# Fitting an antibody to a polar site on a Tox-PL-2 protein

This site on a Tox-PL-2 domain-containing protein from Cyanophyceae posed a problem of mixed chemistry. Acidic and basic side chains sat side by side, next to a polar loop and a few aromatic rings, and any polar group an antibody buried would need a replacement for the water it lost. All structures and binding effects described here were model predictions, and experiments might show otherwise.

Target: MSQLSEEEIFQEIGKIIQRFDLYQCDACARAILQWLQANNIQGKILKLKTATRRDGYILSWRLERQDITNSITQTGVHYGVEVLGRVFDNLSVEGMTREDWLNDFDCPSHQFILTELDSL

Starting Fv: VH: EVQLVQSGAEVKKPGSSVKVSCKASGGTFSDSIISWVRQAPGQGLEWMGGIVVEYDTTNYAQKFQGRVTITADESTSTAYMELSSLRSEDTAVYYCARRLPESRGSPTTSYSWGQGTLVTVSS VL: NFMLTQPHSVSESPGKTVTISCTRSSGKIGDNLVYWYQQRPGSAPTTVIYRSFDRPSGVPDRFSGSIDSSSNSASLTISGLKTEDEADYYCQSLDSDTQVKVFGGGTKLTVL

Predicted complex (target, then binder):
Amino acid sequence: MSQLSEEEIFQEIGKIIQRFDLYQCDACARAILQWLQANNIQGKILKLKTATRRDGYILSWRLERQDITNSITQTGVHYGVEVLGRVFDNLSVEGMTREDWLNDFDCPSHQFILTELDSL
Amino acid sequence: EVQLVQSGAEVKKPGSSVKVSCKASGGTFSDSIISWVRQAPGQGLEWMGGIVVEYDTTNYAQKFQGRVTITADESTSTAYMELSSLRSEDTAVYYCARRLPESRGSPTTSYSWGQGTLVTVSS
Amino acid sequence: NFMLTQPHSVSESPGKTVTISCTRSSGKIGDNLVYWYQQRPGSAPTTVIYRSFDRPSGVPDRFSGSIDSSSNSASLTISGLKTEDEADYYCQSLDSDTQVKVFGGGTKLTVL
């Protein structure tokens, strides 16, 4: 039968992302991971959390360039899914390197804690 | 240096329109986010609207919806604000302000304001 | 629709510290960035705080911004006051739903 190419995988992830809005990062990550598992593709959750409780605000530079500067979270936590060397989240349909993804965010303390998870 | 230079003062009659220009220098113009802010005599600052130059998307305060048009011309690095159906209450100094990343991908952002353009609406 | 409320005026002596508050009437202050602008008489505004806490290049480190979730307010603090700090100060935030920007009413700082 057919095995999905890397490009086909990223296109399908992009279609999943389009179903989700700004404050739905956890639902988006869950949907991507479920699709990957159903297709026997390995992926992992990247959990980004502000380092202090005062930092309940996360800015995304992808959105700031569009003059969207409200927080991307209400909890100080943001999720992405890493698959085949790219990180995907609800904020854009295209994947990024992990370095670019981590550098896309800022918060009042300028400090984050990154955690890798197998599931939400 | 990063500068915004606005067109000169204008005197207008009620019912007419005014178009104020804001010429930007320094940085990459297409990365600019430009706001228009006015200040009536003795009053505070009032946000009118803005444009994201790269995407040519505009947003306007509800009070001005339907009367204000903000545009940008990349070939001349100039933004414009046009306000129609002028009333005496529109007498104010009109400012443009630019938010610009200092380099692509940098979290550091420069902020600049134009010198202001006085628009006087009188009969 | 929300308002940002600032004290009408504040005053303090050179070398001292002043804090200017900016209280949001509805919605959480911490969900949106707060900007602070300085306007000296007869001049265009300048940005002294962006993204609630950060200073643009060239702004002295005696200017700082903070957020207080319990009072739903932002504050601009100016330490080591100088006579050149005498100006009007405005806070700004946004409506998350519409991305419309809103200014506070402004605070006149007098340095005596």
């Amino acid at each position: 039968m057919s095995q999905l190419s890397e490009e086909e995988i990223f296109q399908e992830i992009g279609k999943i992302i389009q179903r989700f809005d700004l404050y739905q990062c956890d639902a988006c990550a869950r949907a991507i991971l479920q699709w990957l598992q159903a297709n026997n593709i390995q992926g992992k959750i990247l959990k980004l959390k502000t380092a202090t409780r005062r930092d309940g605000y996360i800015l995304s530079w992808r959105l700031e360039r569009q003059d969207i500067t409200n927080s991307i979270t209400q909890t100080g936590v943001h999720y992405g899914v890493e698959v085949l060397g790219r990180v995907f989240d609800n904020l854009s349909v295209e994947g990024m390197t992990r370095e670019d993804w981590l550098n896309d965010f800022d918060c009042p303390s300028h400090q984050f804690i990154l955690t890798e998870l197998d599931s939400l | 240096e990063v500068q915004l230079v606005q067109s000169g003062a204008e005197v207008k009659k009620p019912g007419s329109s005014v178009k104020v220009s804001c010429k930007a220098s320094g940085g990459t113009f297409s990365d600019s986010i430009i706001s228009w802010v006015r200040q009536a005599p003795g009053q505070g600052l009032e946000w009118m609207g803005g444009i994201v130059v790269e995407y040519d998307t505009t947003n306007y305060a509800q009070k001005f919806q339907g009367r204000v048009t903000i545009t940008a011309d990349e070939s001349t690095s100039t933004a414009y604000m046009e306000l129609s159906s002028l009333r005496s209450e529109d007498t104010a100094v009109y400012y443009c302000a630019r938010r610009l990343p200092e380099s692509r991908g940098s979290p550091t952002t420069s902020y600049s304001w134009g010198q202001g353009t006085l628009v006087t609406v009188s009969s | 629709n929300f308002m940002l409320t600032q004290p009408h005026s504040v005053s303090e002596s050179p070398g001292k510290t002043v804090t200017i508050s900016c209280t949001r009437s509805s919605g959480k202050i911490g969900d949106n960035l707060v900007y602070w602008y300085q306007q000296r008489p007869g001049s265009a505004p300048t940005t002294v705080i962006y993204r609630s806490f950060d200073r643009p290049s060239g702004v002295p480190d005696r200017f700082s911004g903070s957020i207080d979730s319990s009072s739903n307010s932002a504050s601009l603090t100016i330490s080591g006051l100088k006579t050149e700090d005498e100006a009007d100060y405005y806070c700004q935030s946004l409506d998350s739903d519409t991305q419309v920007k809103v200014f506070g009413g402004g605070t006149k700082l007098t340095v005596l």

Antibody residues carry HC or LC for heavy or light chain, and unprefixed residues belong to the target. Numbering is sequential along each chain.

## Around Q66 and Q74

The starting Fv was the first parent, the design to beat. The first variant combined HC V52Y and LC F53L, at residues that rested against Q66 and P108 respectively. Predicted affinity fell sharply. The antibody could not be placed reliably, so there were no contacts to explain the loss.

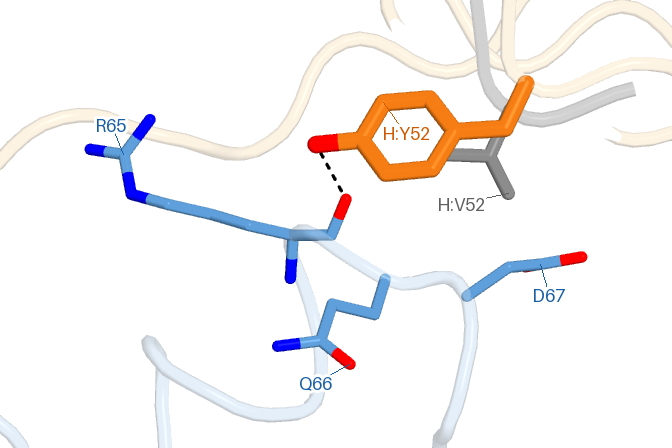
HC V52Y near R65, Q66 and D67, with the old side chain gray, the new one orange and target residues blue. These views use one predicted model apiece and draw its polar contacts as dashes; the text goes by what most predictions agree on, which may be fewer bonds.

LC K28R and LC S52N changed residues with no persistent hold on the target. The modelled interface improved, and this variant became the parent. LC R28 lay against Q74 and hydrogen-bonded to its backbone, while LC N52 only grazed Y57. LC D31 also settled against Q74, and HC Y55 engaged R65. Arginine's broad hydrogen-bonding head plausibly helped, though neither mutation was tested alone.

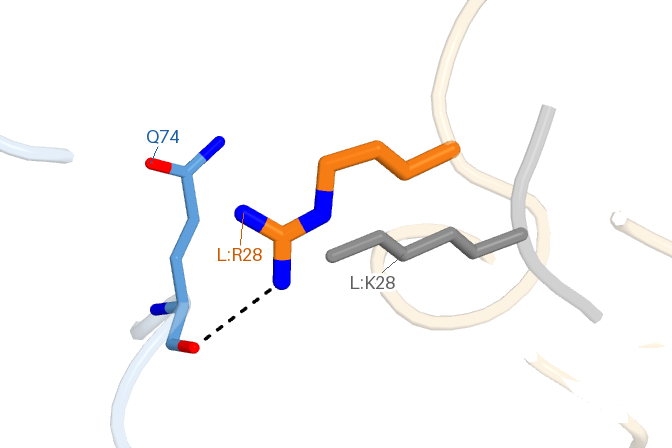
LC K28R beside Q74.

Next came HC V52I, at the valine against Q66, and LC Y35F, at a tyrosine that brushed T69. Predicted affinity fell. The isoleucine reached D67 as well as Q66, but HC Y55 lost its hold on R65 and Q66, and LC F35 found no steady partner. The extra bulk may have displaced the neighbouring HC ring.

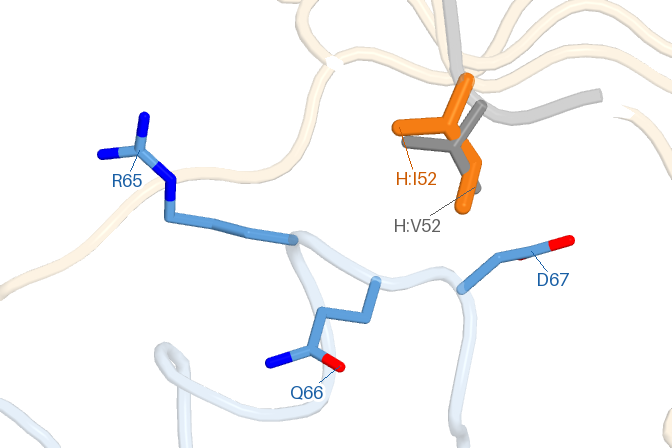
HC V52I with R65, Q66 and D67.

## The stretch from E64 to S71

HC Y55F, LC L94Q and LC Q99K arrived together. The tyrosine had hydrogen-bonded to R65 and covered R65 and Q66, the leucine had touched N70, and the glutamine had met I68 and bonded to N70. Predicted affinity rose, making this the new parent.

HC F55 kept the packing, and LC K99 kept its predecessor's contacts. LC Q94 now hydrogen-bonded to N70 and to the side chain and backbone of T69. Around it, LC N32 bonded to N70, LC K101 to the D67 backbone, and LC L33 paired backbones with T69. An amide probably suited this polar loop better than leucine, although the credit could not be divided.

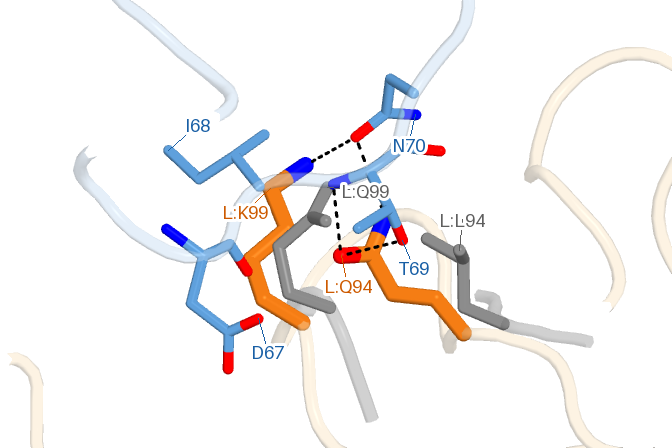
LC L94Q and LC Q99K with D67, I68, T69 and N70.

HC R99Y replaced an arginine salt-bridged to E64 and D67, and HC R104P one that skimmed W61 and N103. The modelled interface deteriorated. The tyrosine leaned on E64 and hydrogen-bonded to it, while the proline made no lasting contact. A neutral hydroxyl was probably a poor substitute for a positive charge between carboxylates.

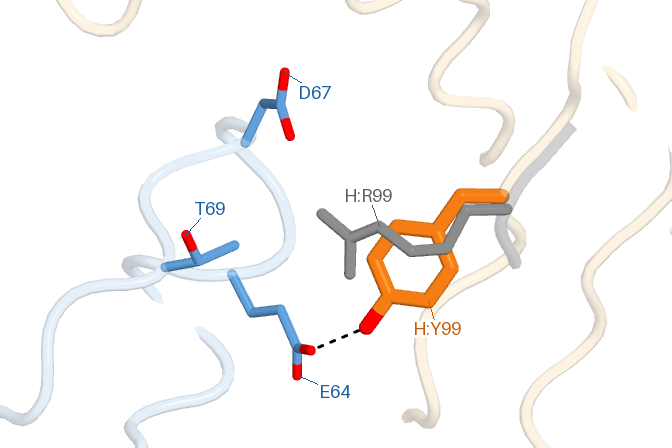
HC R99Y near E64, D67 and T69.

The same arginines were changed by HC R99E and HC R104Y, alongside LC S96T at the fringe of N70. Predicted affinity fell steeply. HC Y104 bonded to E64 and spread over L59 to W61 and D104 to D106, and LC T96 stayed marginal. HC E99, however, sat close to E64 and D67, where repulsion likely outweighed the added packing.

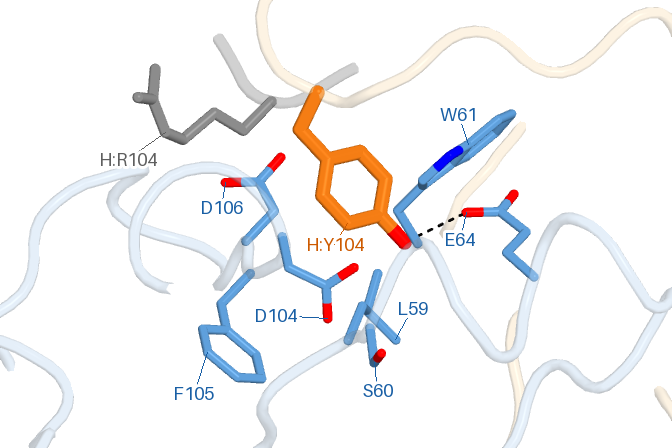
HC R104Y among L59, S60, W61, E64, D104, F105 and D106.

Another variant joined LC D31S, LC N32Y and LC S96L. The aspartate had touched Y23, bonded to Q74 and paired backbones with S71; the asparagine had bonded to N70, which the serine grazed. The modelled interface deteriorated badly. LC S31 kept only the S71 pairing, LC Y32 lay on N70, and LC L96 met L22 and N70. Hydrogen bonds from LC L33 and LC Q94 to the T69 backbone disappeared, suggesting that bulk around N70 had disturbed the fit.

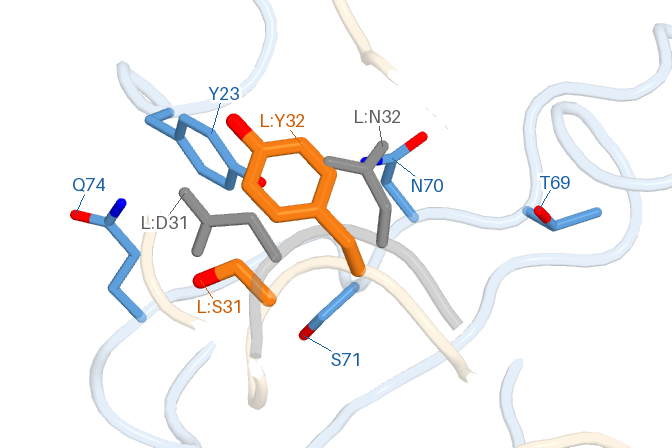
LC D31S and LC N32Y with Y23, T69, N70, S71 and Q74.

HC R99Y, at the arginine bridging E64 and D67, was then paired with LC F53I, at a ring touching Y57 and P108. Predicted affinity fell. HC Y99 again engaged only E64, and LC I53 kept P108 but lost Y57. The missing charge was the shared suspect in both HC R99Y variants, with thinner packing perhaps contributing here.

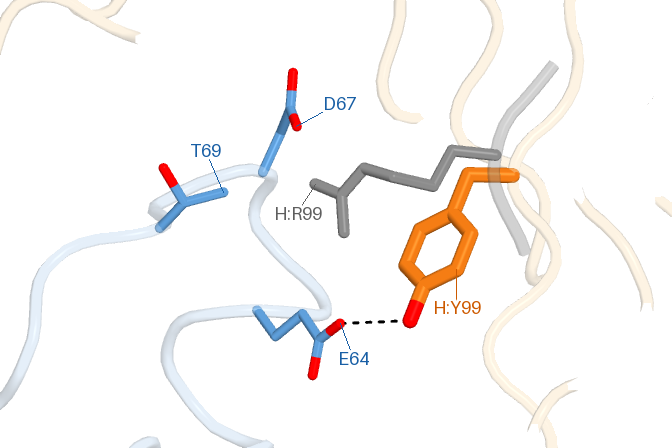
HC R99Y beside E64, D67 and T69.

## The flanks at W61 and Y23

HC E102P and HC S103T altered CDR-H3 residues that lacked regular target partners. Predicted affinity was essentially unchanged, and the parent was retained. The proline came to rest on W61 while the threonine stayed unengaged, so the extra packing apparently added little.

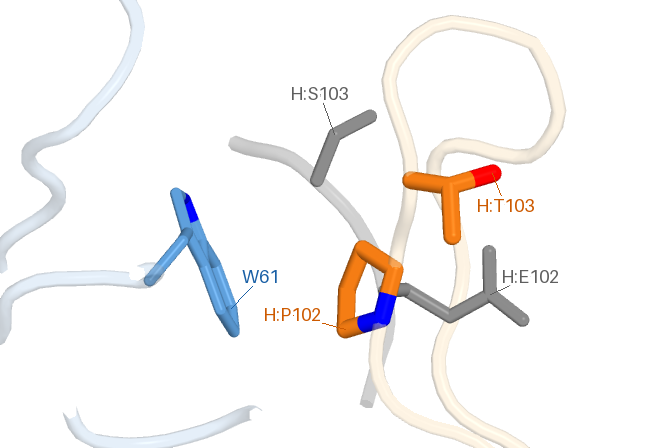
HC E102P and HC S103T near W61.

HC F55Y restored the hydroxyl on the ring over R65 and Q66, while LC D31N neutralized the aspartate contacting Y23, S71 and Q74. The modelled interface held about level, leaving the parent in place. HC Y55 touched only Q66, whereas LC N31 kept the old contacts and added backbone hydrogen bonding with Y23 and N70. The changes may have cancelled, or each mattered little.

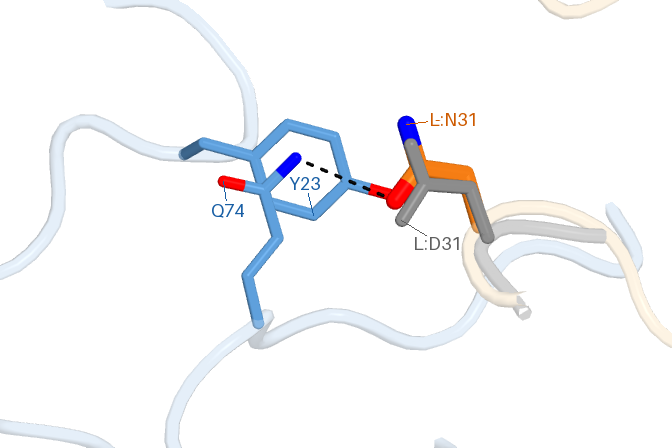
LC D31N with Y23 and Q74.

HC V52H, HC P101E and LC R51F followed. The valine had touched Q66 and the proline W61, while the arginine had lain on L59 and made a backbone hydrogen bond with Y57. There was a large fall in predicted affinity. The antibody shifted, with LC F51 covering Y57, L59, D106 to P108 and H110. HC H52 moved onto D67, HC E101 lost W61, and the salt bridge from HC E54 to R65 broke. The new LC packing seemed to come at the expense of the HC's grip.

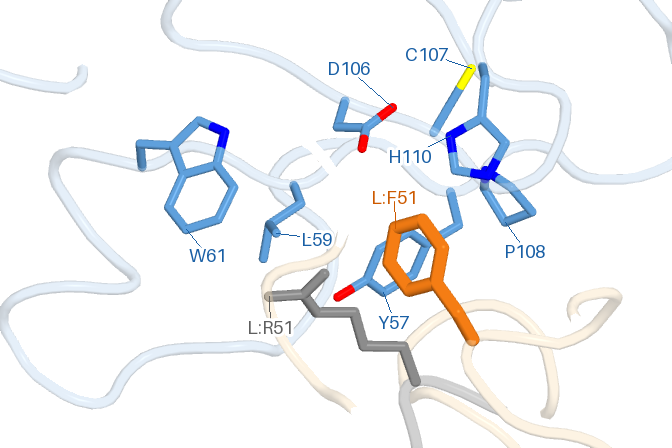
LC R51F among Y57, L59, W61, D106, C107, P108 and H110.

HC E54D shortened the partner of R65, LC D31E lengthened the residue at Y23, S71 and Q74, and LC K99S trimmed the lysine on I68 and N70. The modelled interface deteriorated. The R65 salt bridge survived, but LC E31 lost Y23 and the hydrogen bond to Q74, and LC S99 scarcely reached D67 and I68. Bonds to the T69 backbone also went, so a looser hold on the loop was a likely cause.

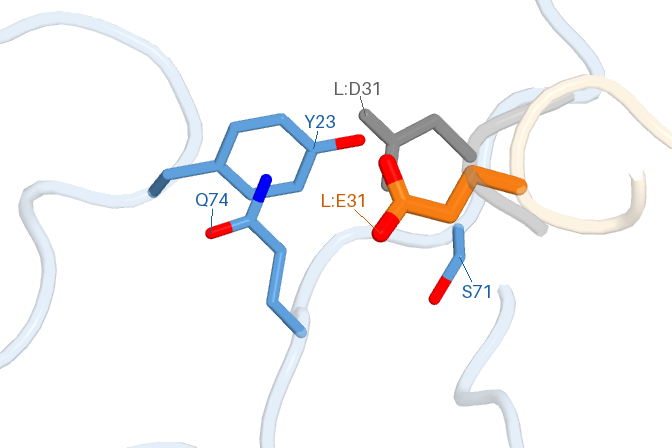
LC D31E with Y23, S71 and Q74.

## Y57, T69 and their surroundings

HC F55Y, at the ring on R65 and Q66, returned with LC L33Q and LC K101N. The leucine had sat against Y57 and T69, pairing backbones with the latter, and the lysine had held both the carboxylate and backbone of D67. Predicted affinity fell heavily. LC Q33 kept the packing and bonded to Y57 and E64 but lost the backbone pairing, LC N101 hardly reached D67, and HC Y55 left R65. The new hydrogen bonds probably could not repay the lost salt bridge and pairing.

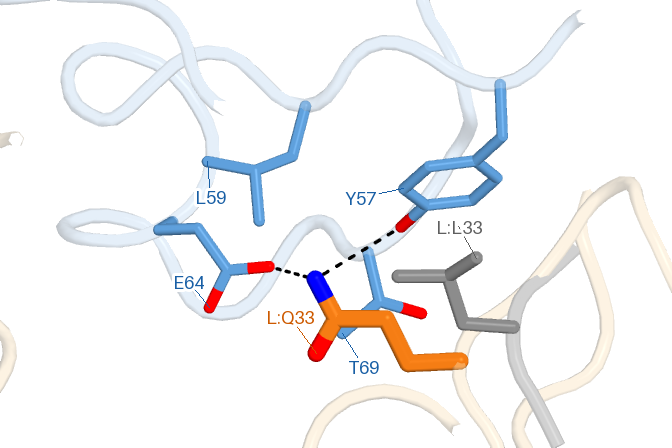
LC L33Q near Y57, L59, E64 and T69.

The next variant carried HC P101I at the W61 contact, HC E102D at an unengaged position, and LC D31S at the contact with Y23, S71 and Q74. Predicted affinity hardly moved, and the parent stayed. HC I101 touched W61 and E64, HC D102 remained free, and LC S31 kept only the S71 pairing. LC Q94 and LC K99 lost their bonds to N70. Unless the isoleucine compensated, those bonds and the LC D31 side chain were probably dispensable.

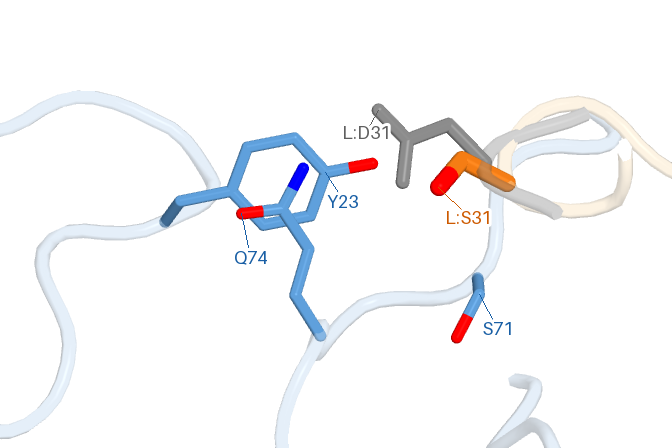
LC D31S with Y23, S71 and Q74.

HC E102G removed that unengaged side chain, and LC L33I moved the branch point of the leucine against Y57 and T69. The modelled interface deteriorated. The glycine's backbone bonded to E64 and the isoleucine kept the packing, but neither it nor LC Q94 bonded to the T69 backbone. Branching nearer the main chain may have hindered close approach.

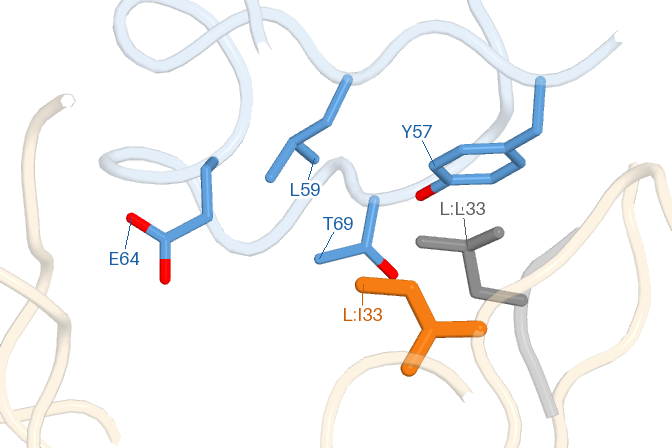
LC L33I near Y57, L59, E64 and T69.

HC F55W enlarged the ring on R65 and Q66, together with HC E102S at the free glutamate and HC R104L at the arginine skimming W61 and N103. Predicted affinity fell far below the parent's. HC L104 paired backbones with F105 and nestled among N103, F105, D106, H110 and F112, and HC S102 made a backbone hydrogen bond with E64. Yet HC W55 only brushed R65, and the LC bonds to the T69 backbone vanished. Either the new CDR-H3 foothold or the larger ring may have unseated the antibody.

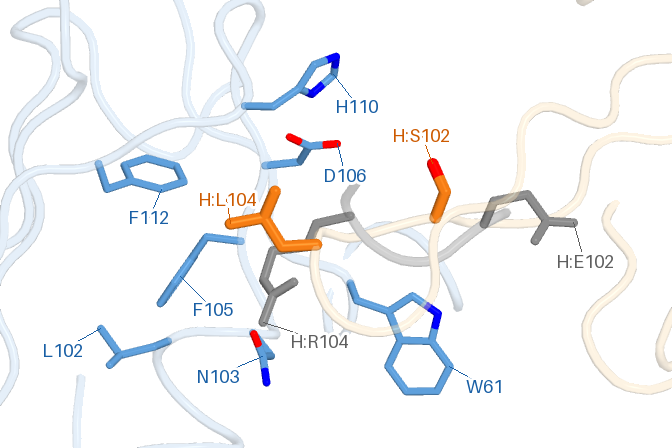
HC R104L and HC E102S with W61, L102, N103, F105, D106, H110 and F112.

LC L33N and LC S96N put amides in place of the leucine on Y57 and T69 and the serine grazing N70. The modelled interface deteriorated severely. LC N33 kept the old contacts and added bonds to Y57, E64 and the T69 backbone, while LC N96 remained peripheral. However, LC F53 left Y57, and LC Q94 and LC K101 lost their bonds to the T69 and D67 backbones. As with glutamine, a polar group here may have been costly to bury and disruptive to its neighbours.

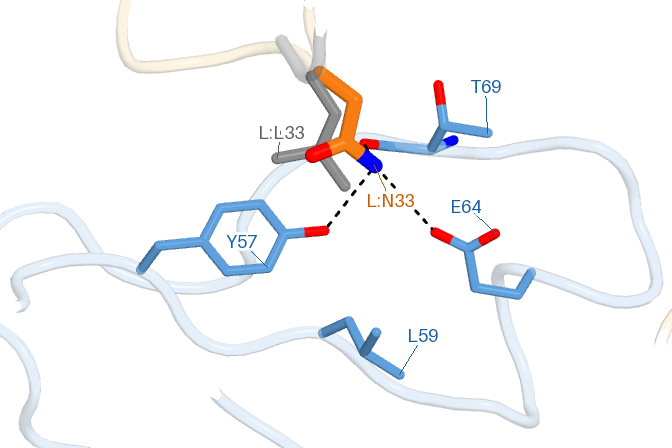
LC L33N near Y57, L59, E64 and T69.

## The interface as a whole

The best design was the fourth variant, carrying HC Y55F, LC K28R, LC S52N, LC L94Q and LC Q99K. Its interface was modelled with confidence, and its predicted affinity had risen far above that of the starting Fv.

Final Fv: VH: EVQLVQSGAEVKKPGSSVKVSCKASGGTFSDSIISWVRQAPGQGLEWMGGIVVEFDTTNYAQKFQGRVTITADESTSTAYMELSSLRSEDTAVYYCARRLPESRGSPTTSYSWGQGTLVTVSS VL: NFMLTQPHSVSESPGKTVTISCTRSSGRIGDNLVYWYQQRPGSAPTTVIYRNFDRPSGVPDRFSGSIDSSSNSASLTISGLKTEDEADYYCQSQDSDTKVKVFGGGTKLTVL

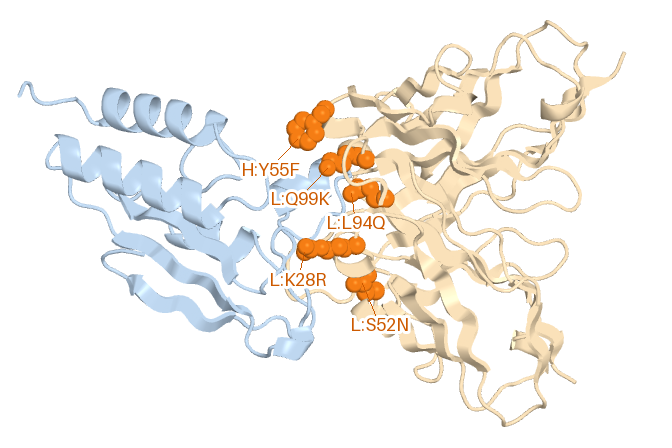
The final complex, with the target pale blue, the antibody pale orange and side chains that differ from the start as orange spheres.

The predictions favored positive charge against the target's acids, with HC R99 at E64 and D67 and LC K101 at D67. They also favored close hydrogen bonding to the T69 backbone, through an amide at LC 94 and the main chain of a leucine at LC 33 that also covered Y57. Around this core sat a small hydrophobe at HC 52, phenyl rings at HC 55 and LC 53, an acid at HC 54 facing R65, and long side chains at LC 28 and LC 99 reaching Q74 and I68.

Because mutations always came in groups, these preferences remained inferences. The predictions argued against enlarging HC 52, removing the positive charges at D67, making LC 33 polar or beta-branched, and crowding N70. Extra packing toward D106, however extensive, never made up for a disturbed core.